The target is a PLAT domain-containing protein from Proteaceae.

Target sequence: MGMSVKDHHLFFFFALVLSSAIVAQCDDCVYTVLVKTGSNIKGGTDSIISLNLSSADGDSLEISNLVSWGGLGGPGRDYFERGNVDLFRGKAKCLKTPVCAMKLTSDGSGRHHGWFCKYVDVASDRAHQHFTVEQWLAKDAPPFELQAIRNNCSHGLKNHRKLQQQQIPSDFTII

Starting binder sequence: QEEDEEEKLKEKLESEMFKYLLVVSKKAEEKGEDSEKFNRKMYRVFKKMYPVVEKGGSEEEFDEIMEEFLEQ

The predicted pose of the binder on its target:
Amino acid sequence: MGMSVKDHHLFFFFALVLSSAIVAQCDDCVYTVLVKTGSNIKGGTDSIISLNLSSADGDSLEISNLVSWGGLGGPGRDYFERGNVDLFRGKAKCLKTPVCAMKLTSDGSGRHHGWFCKYVDVASDRAHQHFTVEQWLAKDAPPFELQAIRNNCSHGLKNHRKLQQQQIPSDFTII
Amino acid sequence: QEEDEEEKLKEKLESEMFKYLLVVSKKAEEKGEDSEKFNRKMYRVFKKMYPVVEKGGSEEEFDEIMEEFLEQ
């Protein structure tokens, strides 16, 4: 069965579909994310915000667009507006050990391309992490970076069981 | 100075609100609810709780909202 023009087109199309399928295979754990945008003048953004989550063993997952991945306000919400608290929830790769580090990235796109992020909270069934950010993600404001990296993993090496014990509380009591 | 204290209170309430939202998440997973239906419920709870955060309210108000949700 030799290569023909028709077989080449089918082969090319199949490769594109295969790439899409690979991306979809990362979805067997649920992550809930809360992001606070500062009330600073021009603190809100139209840029695409991505989040990389990682664990002490170097395992990681990538959320390339928080809004499309899991923005719970729907497509009509103005995410990352000044003073917003935005809620996200979606499926992603299960990390082998609990999440303890993050990289928050803005692509710097759009008319409102600078962003002041106050914090990122991340939760899964095995971990809850609060990442204080308190930083511009902007090319034109200090520290002139489009990303923020926060690493809580080394803080508790002797107490790594505490990170596993920081489970989402299930003890809500109806009074 | 007063604005700093108000902001700290709001951030504390935001943290508490998030814990309640995670309870909603766990309850829905235990019931095996459809993902879209669950997300609408979670967002509805968020929309009721966030005004409490904005006014600097109390955690008891969050309990009241959760009672209403759990009765559904």
């Amino acid at each position: 069965m030799g290569m023909s023009v028709k077989d080449h087109h089918l082969f090319f199309f199949f490769a594109l579909v295969l790439s899409s399928a690979i991306v979809a295979q990362c979805d067997d754990c649920v992550y809930t994310v809360l992001v606070k945008t500062g009330s600073n003048i021009k603190g809100g953004t139209d840029s695409i915000i991505s989040l990389n989550l990682s664990s002490a063993d170097g395992d990681s997952l990538e959320i390339s667009n928080l809004v499309s991945w899991g923005g719970l306000g729907g497509p009509g919400r103005d995410y990352f507006e000044r003073g917003n608290v935005d809620l996200f929830r979606g499926k992603a790769k299960c990390l082998k050990t609990p999440v303890c580090a993050m990289k928050l990235t803005s692509d710097g796109s759009g008319r409102h391309h600078g962003w002041f992020c106050k914090y990122v909270d991340v939760a899964s069934d095995r971990a809850h992490q609060h990442f204080t950010v308190e930083q511009w993600l902007a090319k034109d404001a200090p520290p002139f970076e489009l990303q923020a990296i926060r690493n809580n993993c080394s803080h508790g090496l002797k107490n790594h069981r505490k990170l596993q014990q920081q489970q989402i509380p299930s003890d809500f009591t109806i009074i | 100075q007063e604005e700093d204290e108000e902001e700290k209170l709001k951030e504390k309430l935001e943290s508490e609100m998030f814990k309640y939202l995670l309870v909603v998440s766990k309850k829905a997973e235990e019931k095996g609810e459809d993902s879209e239906k669950f997300n609408r419920k979670m967002y509805r709870v968020f929309k009721k709780m966030y005004p409490v955060v904005e006014k600097g309210g109390s955690e008891e108000e969050f309990d009241e909202i959760m009672e209403e949700f759990l009765e559904q």

All structures and effects on binding described here are computed predictions, not measurements.

## Design 1

Problem: The starting binder is the reference until a design improves on it. What does the binder change M42->N do?

Solution: It is expected to hurt badly. M42, on helix 2, rests against target T32, L72 and R89, whereas the asparagine version has no reliable placement. A short polar amide is probably a poor substitute for methionine's long, nonpolar chain.

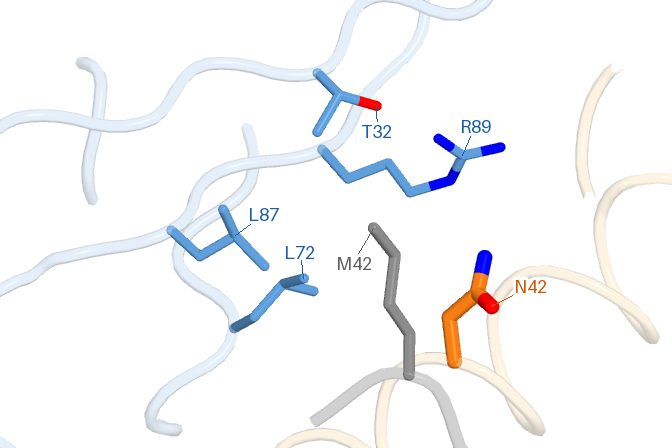
M42->N near target T32, L72, L87 and R89, with the old side chain gray, the new one orange and target residues blue. Only one of the repeated predictions is pictured each time, with dashes for its possible hydrogen bonds; some don't hold up in repeat predictions, and the text doesn't count them.

## Design 2

Problem: How does Y20->W, on helix 1, compare with the reference?

Solution: Predicted affinity is lower. The tyrosine lies against target F172, but tryptophan finds no lasting partner, so being aromatic is apparently not enough.

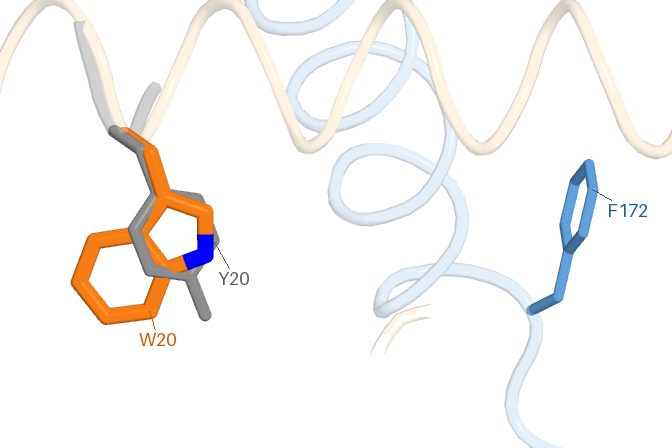
Y20->W beside target F172.

## Design 3

Problem: What follows from Y43->H on helix 2?

Solution: It comes out behind in the prediction. Histidine keeps tyrosine's contacts with target loop residues L72 and G73 and adds a hydrogen bond to the L72 backbone. Binder K47 also loses its like-charge encounter with target R77. These contacts do not explain the loss.

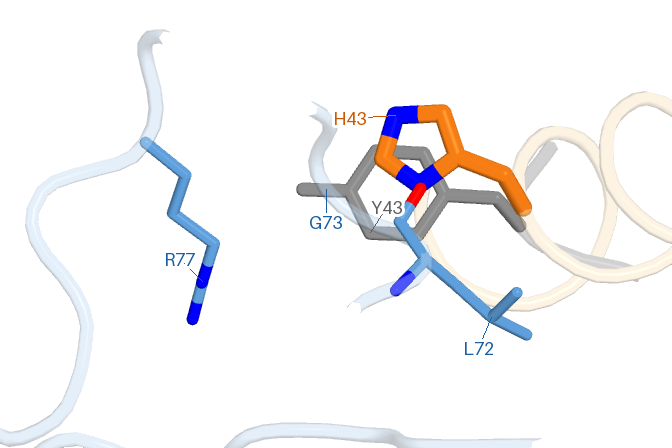
Y43->H with target L72, G73 and R77.

## Design 4

Problem: What happens when helix 1 takes both F18->L and Y20->S?

Solution: The pair is computed to be strongly unfavorable. Binder F18 spreads across target strand residues T32, L34, D121, A123 and H128. Leucine loses T32 and A123, serine loses tyrosine's contact with target F172, and the binder shifts. Both smaller side chains plausibly cover too little surface, but their effects cannot be separated.

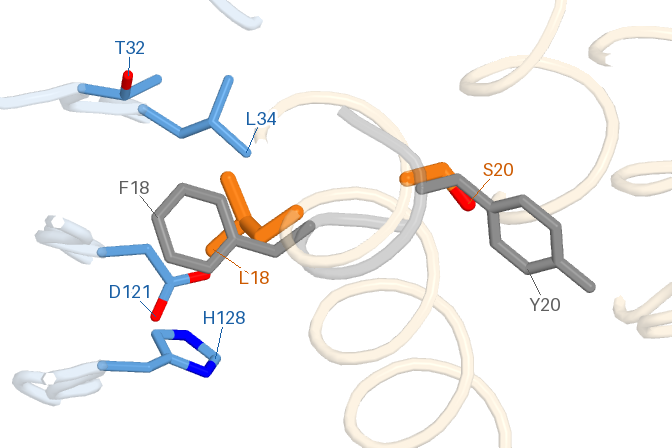
F18->L and Y20->S near target T32, L34, D121 and H128, with the old binder laid onto the new pose.

## Design 5

Problem: How does F46->H fare on helix 2?

Solution: It is predicted to be highly deleterious. Phenylalanine covers target V85 and L87, and with histidine the binding arrangement becomes uncertain. This nonpolar patch likely offers a polar ring nothing in return for shedding its water.

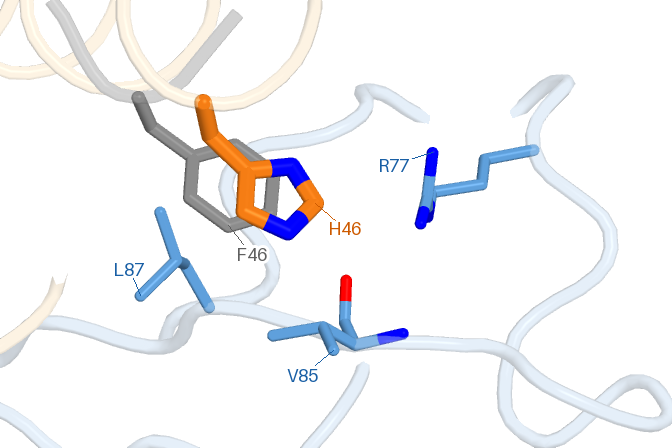
F46->H with target R77, V85 and L87.

## Design 6

Problem: What if F18->L is paired with E67->N on helix 3?

Solution: Predicted affinity is much lower. The binder moves, leucine misses target L34, and binder E14 no longer lies against target K36. New contacts from binder M17 and Y50 apparently do not compensate. Position 67 loses only a glancing touch with target I175, so suspicion falls on F18->L, though no design tests it alone.

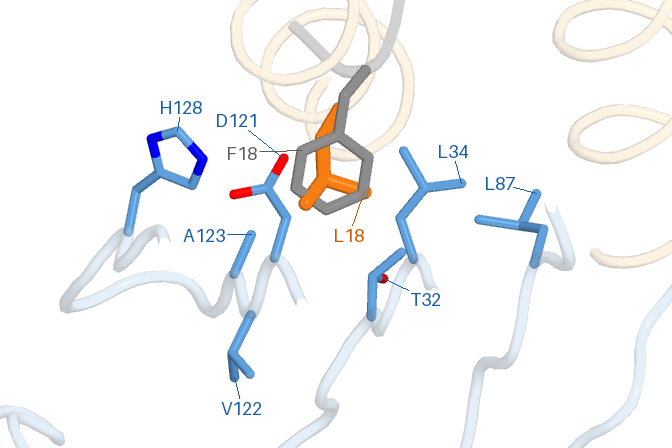
F18->L among target T32, L34, D121, A123 and H128.

## Design 7

Problem: What is the effect of F18->Y?

Solution: It is expected to hurt greatly. Tyrosine adds only a hydroxyl, yet no dependable complex emerges. The phenylalanine's seat among target T32, L34, D121, A123 and H128 may lack room or a well-placed partner for that group.

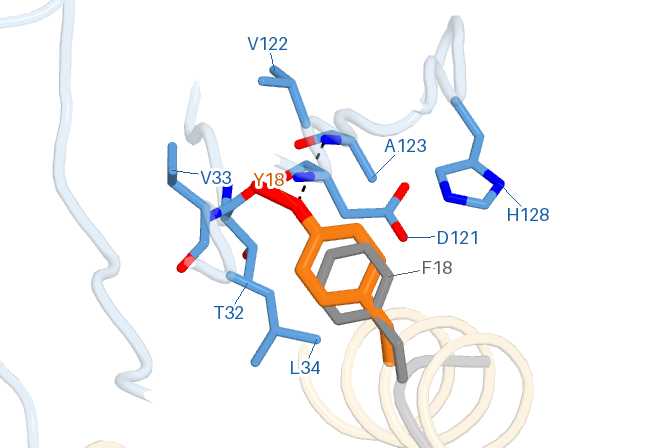
F18->Y with target T32, V33, L34, D121, A123 and H128.

## Design 8

Problem: How do E14->N on helix 1 and N39->Y on helix 2 perform together?

Solution: They come out far behind in the prediction, with no trustworthy placement. In the reference, binder E14 forms a salt bridge with target K36 and a hydrogen bond to target Y119, while binder N39 touches target L72. Lost charge and reach at 14, added bulk at 39, or both could be responsible.

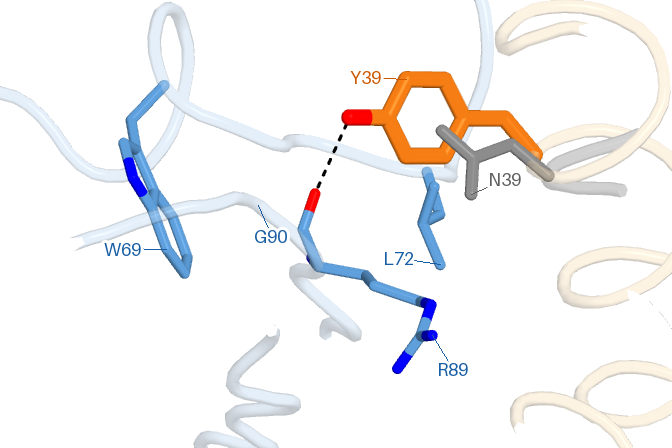
N39->Y near target W69, L72, R89 and G90.

## Design 9

Problem: What does E11->A do on helix 1?

Solution: The change is computed to be very unfavorable. Glutamate pairs with target K118 while sitting near the like-charged target E134. Alanine keeps no stable contact and the binder repositions, suggesting that the attraction outweighs the repulsion.

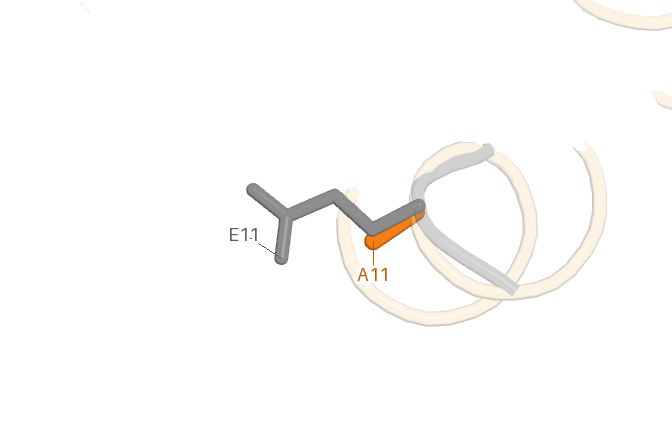
E11->A, with the old binder laid onto the new pose.

## Design 10

Problem: Where do Y20->D and L22->F, both on helix 1, leave the binder?

Solution: Predicted affinity is far lower. Aspartate gives up tyrosine's contact with target F172. At 22, leucine touches target T32 and A123, while phenylalanine touches A123 and S124. Either loss may matter, and a new salt bridge from binder K26 to target D125 does not rescue the design.

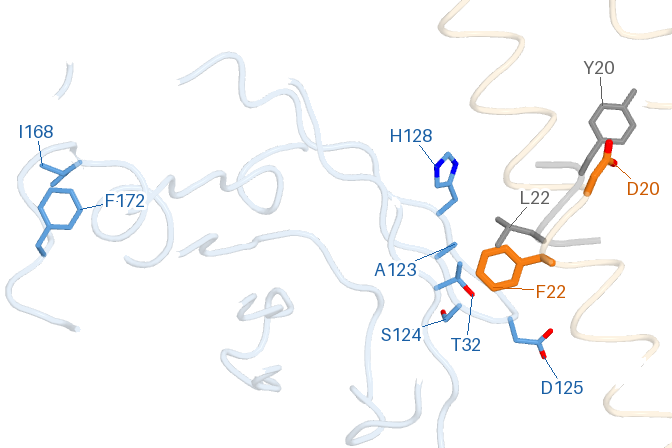
L22->F and Y20->D with target T32, A123, S124, D125 and F172.

## Design 11

Problem: What results from K19->N on helix 1 with Y50->M on helix 2?

Solution: The pair is predicted to be beneficial, and this design becomes the reference. Methionine takes over tyrosine's contact with target V85, and asparagine grazes target H128 where lysine had no regular partner. Binder M17 now reaches target L34, and binder F18 reaches target V122. Helix 1 may be settling more snugly, but neither change can be credited alone. Binder K47 also parts from target R77, as it does in several losing designs.

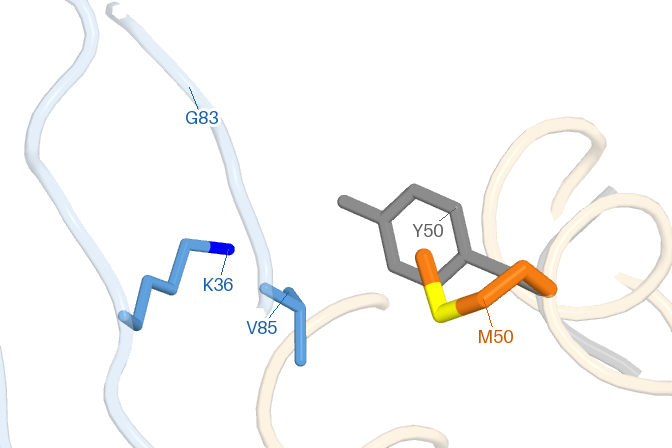
Y50->M with target K36, G83 and V85.

## Design 12

Problem: How do E11->Y and E14->Q affect the new reference?

Solution: They are expected to hurt severely. The glutamates' salt bridges to target K118 and K36 disappear, and the binder shifts. Tyrosine meets target H130, glutamine hydrogen bonds to target Y119 and D121, and binder E54 picks up K36. These substitutes seem unable to replace the original charge pairs.

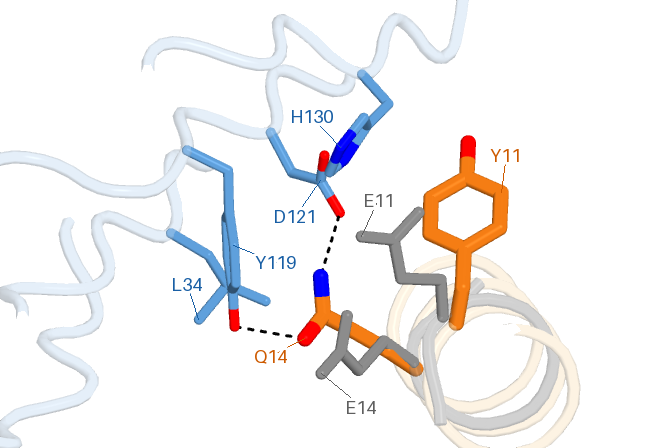
E14->Q and E11->Y near target L34, Y119, D121 and H130, with the old binder laid onto the new pose.

## Design 13

Problem: What about E14->W together with M42->Y?

Solution: This is predicted to be strongly deleterious, and the binder cannot be placed with confidence. Tryptophan cannot supply glutamate's charge to target K36, and a rigid tyrosine may crowd methionine's site among target T32, L72, L87 and R89. Either could account for the result.

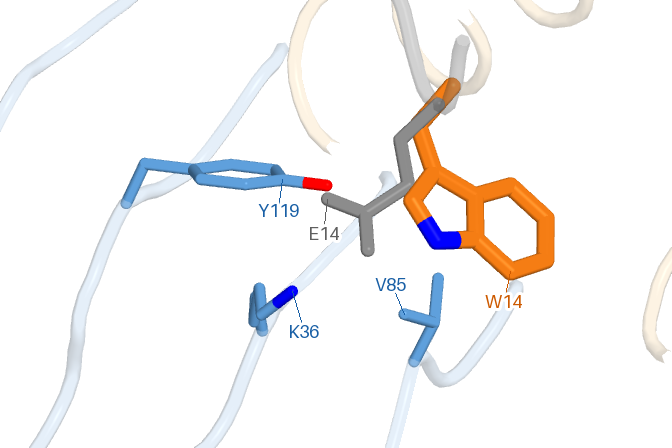
E14->W near target K36, V85 and Y119, with the variant laid onto the earlier design's pose.

## Design 14

Problem: How does Y43->F compare with the reference?

Solution: It is predicted to be about neutral and is not kept. Both rings lie against target L72 and G73, so the hydroxyl appears dispensable. Given design 3, a six-membered ring may suit this loop better than the smaller, more polar histidine.

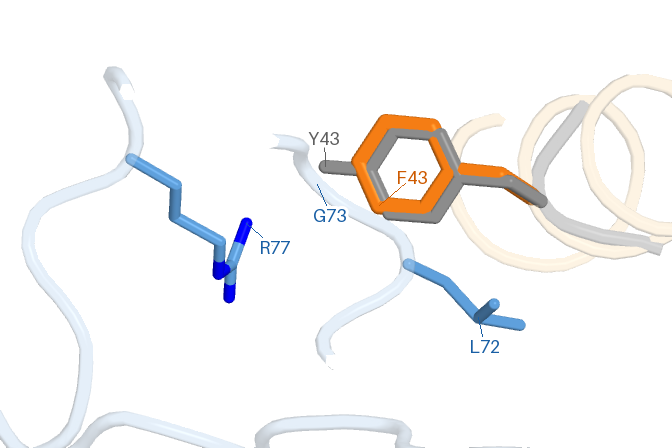
Y43->F with target L72, G73 and R77.

## Design 15

Problem: What do E3->K and E29->M do on helix 1?

Solution: Predicted affinity is essentially unchanged, and the reference stands. Position 3 has no lasting target contact either way. Methionine trades glutamate's salt bridge with target R89 for a faint touch, suggesting that this bridge matters little.

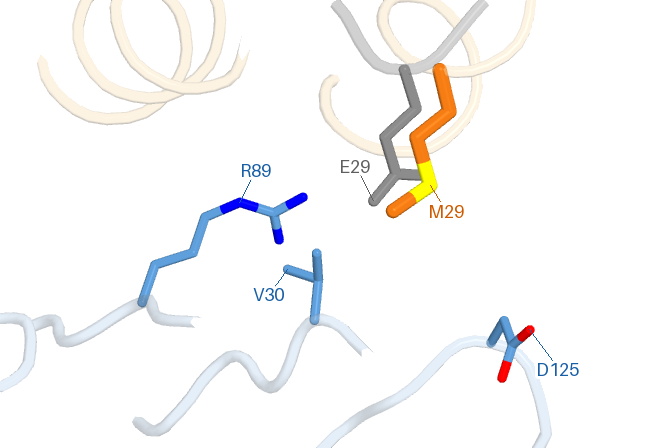
E29->M near target V30, R89 and D125.

## Design 16

Problem: What is the outcome of F38->I on helix 2?

Solution: It comes out ahead in the prediction and is carried forward. Isoleucine leans on target R89, as phenylalanine does, while binder F18 loses target V122 and binder M42 loses target T32 and L72. The smaller side chain may fit more easily, but the contacts do not explain the gain.

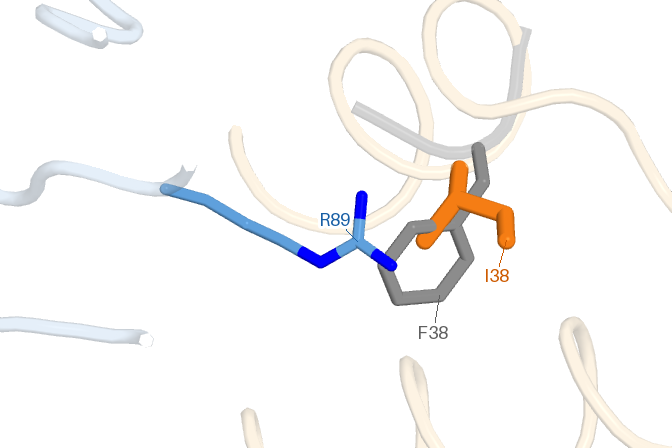
F38->I beside target R89.

## Design 17

Problem: How does S35->D fare on helix 2?

Solution: It is computed to be roughly neutral and is not adopted. Serine only brushes target R89 and K91, while aspartate forms salt bridges with both. The cost of drawing these charges out of water may cancel their attraction.

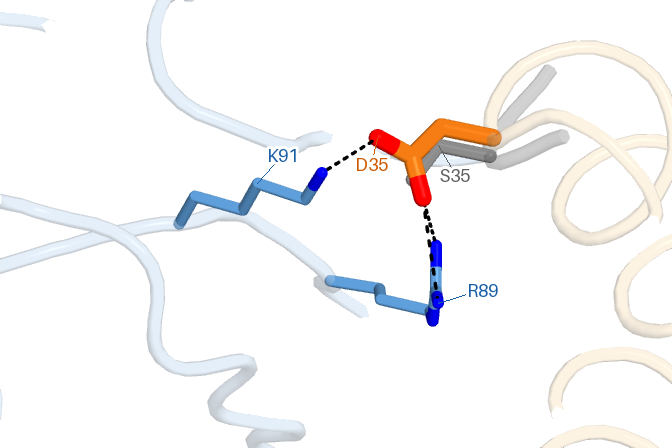
S35->D with target R89 and K91.

## What the predictions favor

The best binder is design 16, which carries K19->N, F38->I and Y50->M. Its predicted affinity is far higher than the starting binder's, and its interface is modelled with confidence.

Final sequence: QEEDEEEKLKEKLESEMFNYLLVVSKKAEEKGEDSEKINRKMYRVFKKMMPVVEKGGSEEEFDEIMEEFLEQ

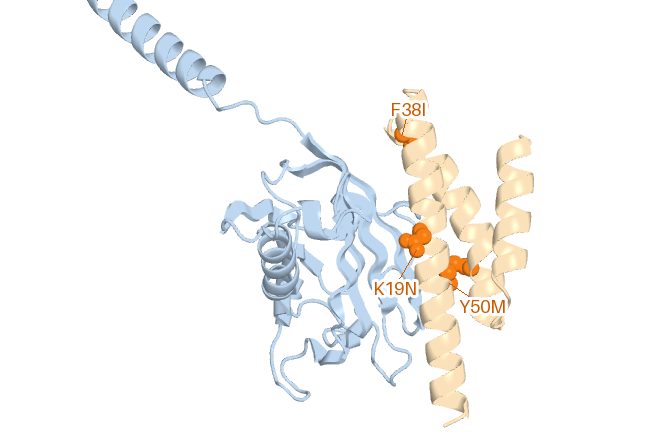
The final complex, with the target pale blue, the binder pale orange and side chains that differ from the start as orange spheres.

The predictions favor a nonpolar face laid across the target's strands. It centers on binder F18 over target T32, L34 and A123, and binder F46 over target V85 and L87, supported by binder M17, L21, L22 and M50. Binder I38 and M42 suit the surroundings of target R89, and tyrosine or phenylalanine at binder position 43 suits target L72 and G73. Glutamates are favored at binder positions 11 and 14, facing target K118 and K36, although 14 is only ever changed alongside another position.

They disfavor polar replacements at binder positions 18, 42 and 46, histidine at 43, and probably a smaller side chain at 18. Every design that replaces binder Y20 also falls behind. By contrast, salt bridges from binder positions 29 and 35 to target R89 or K91 appear to add little.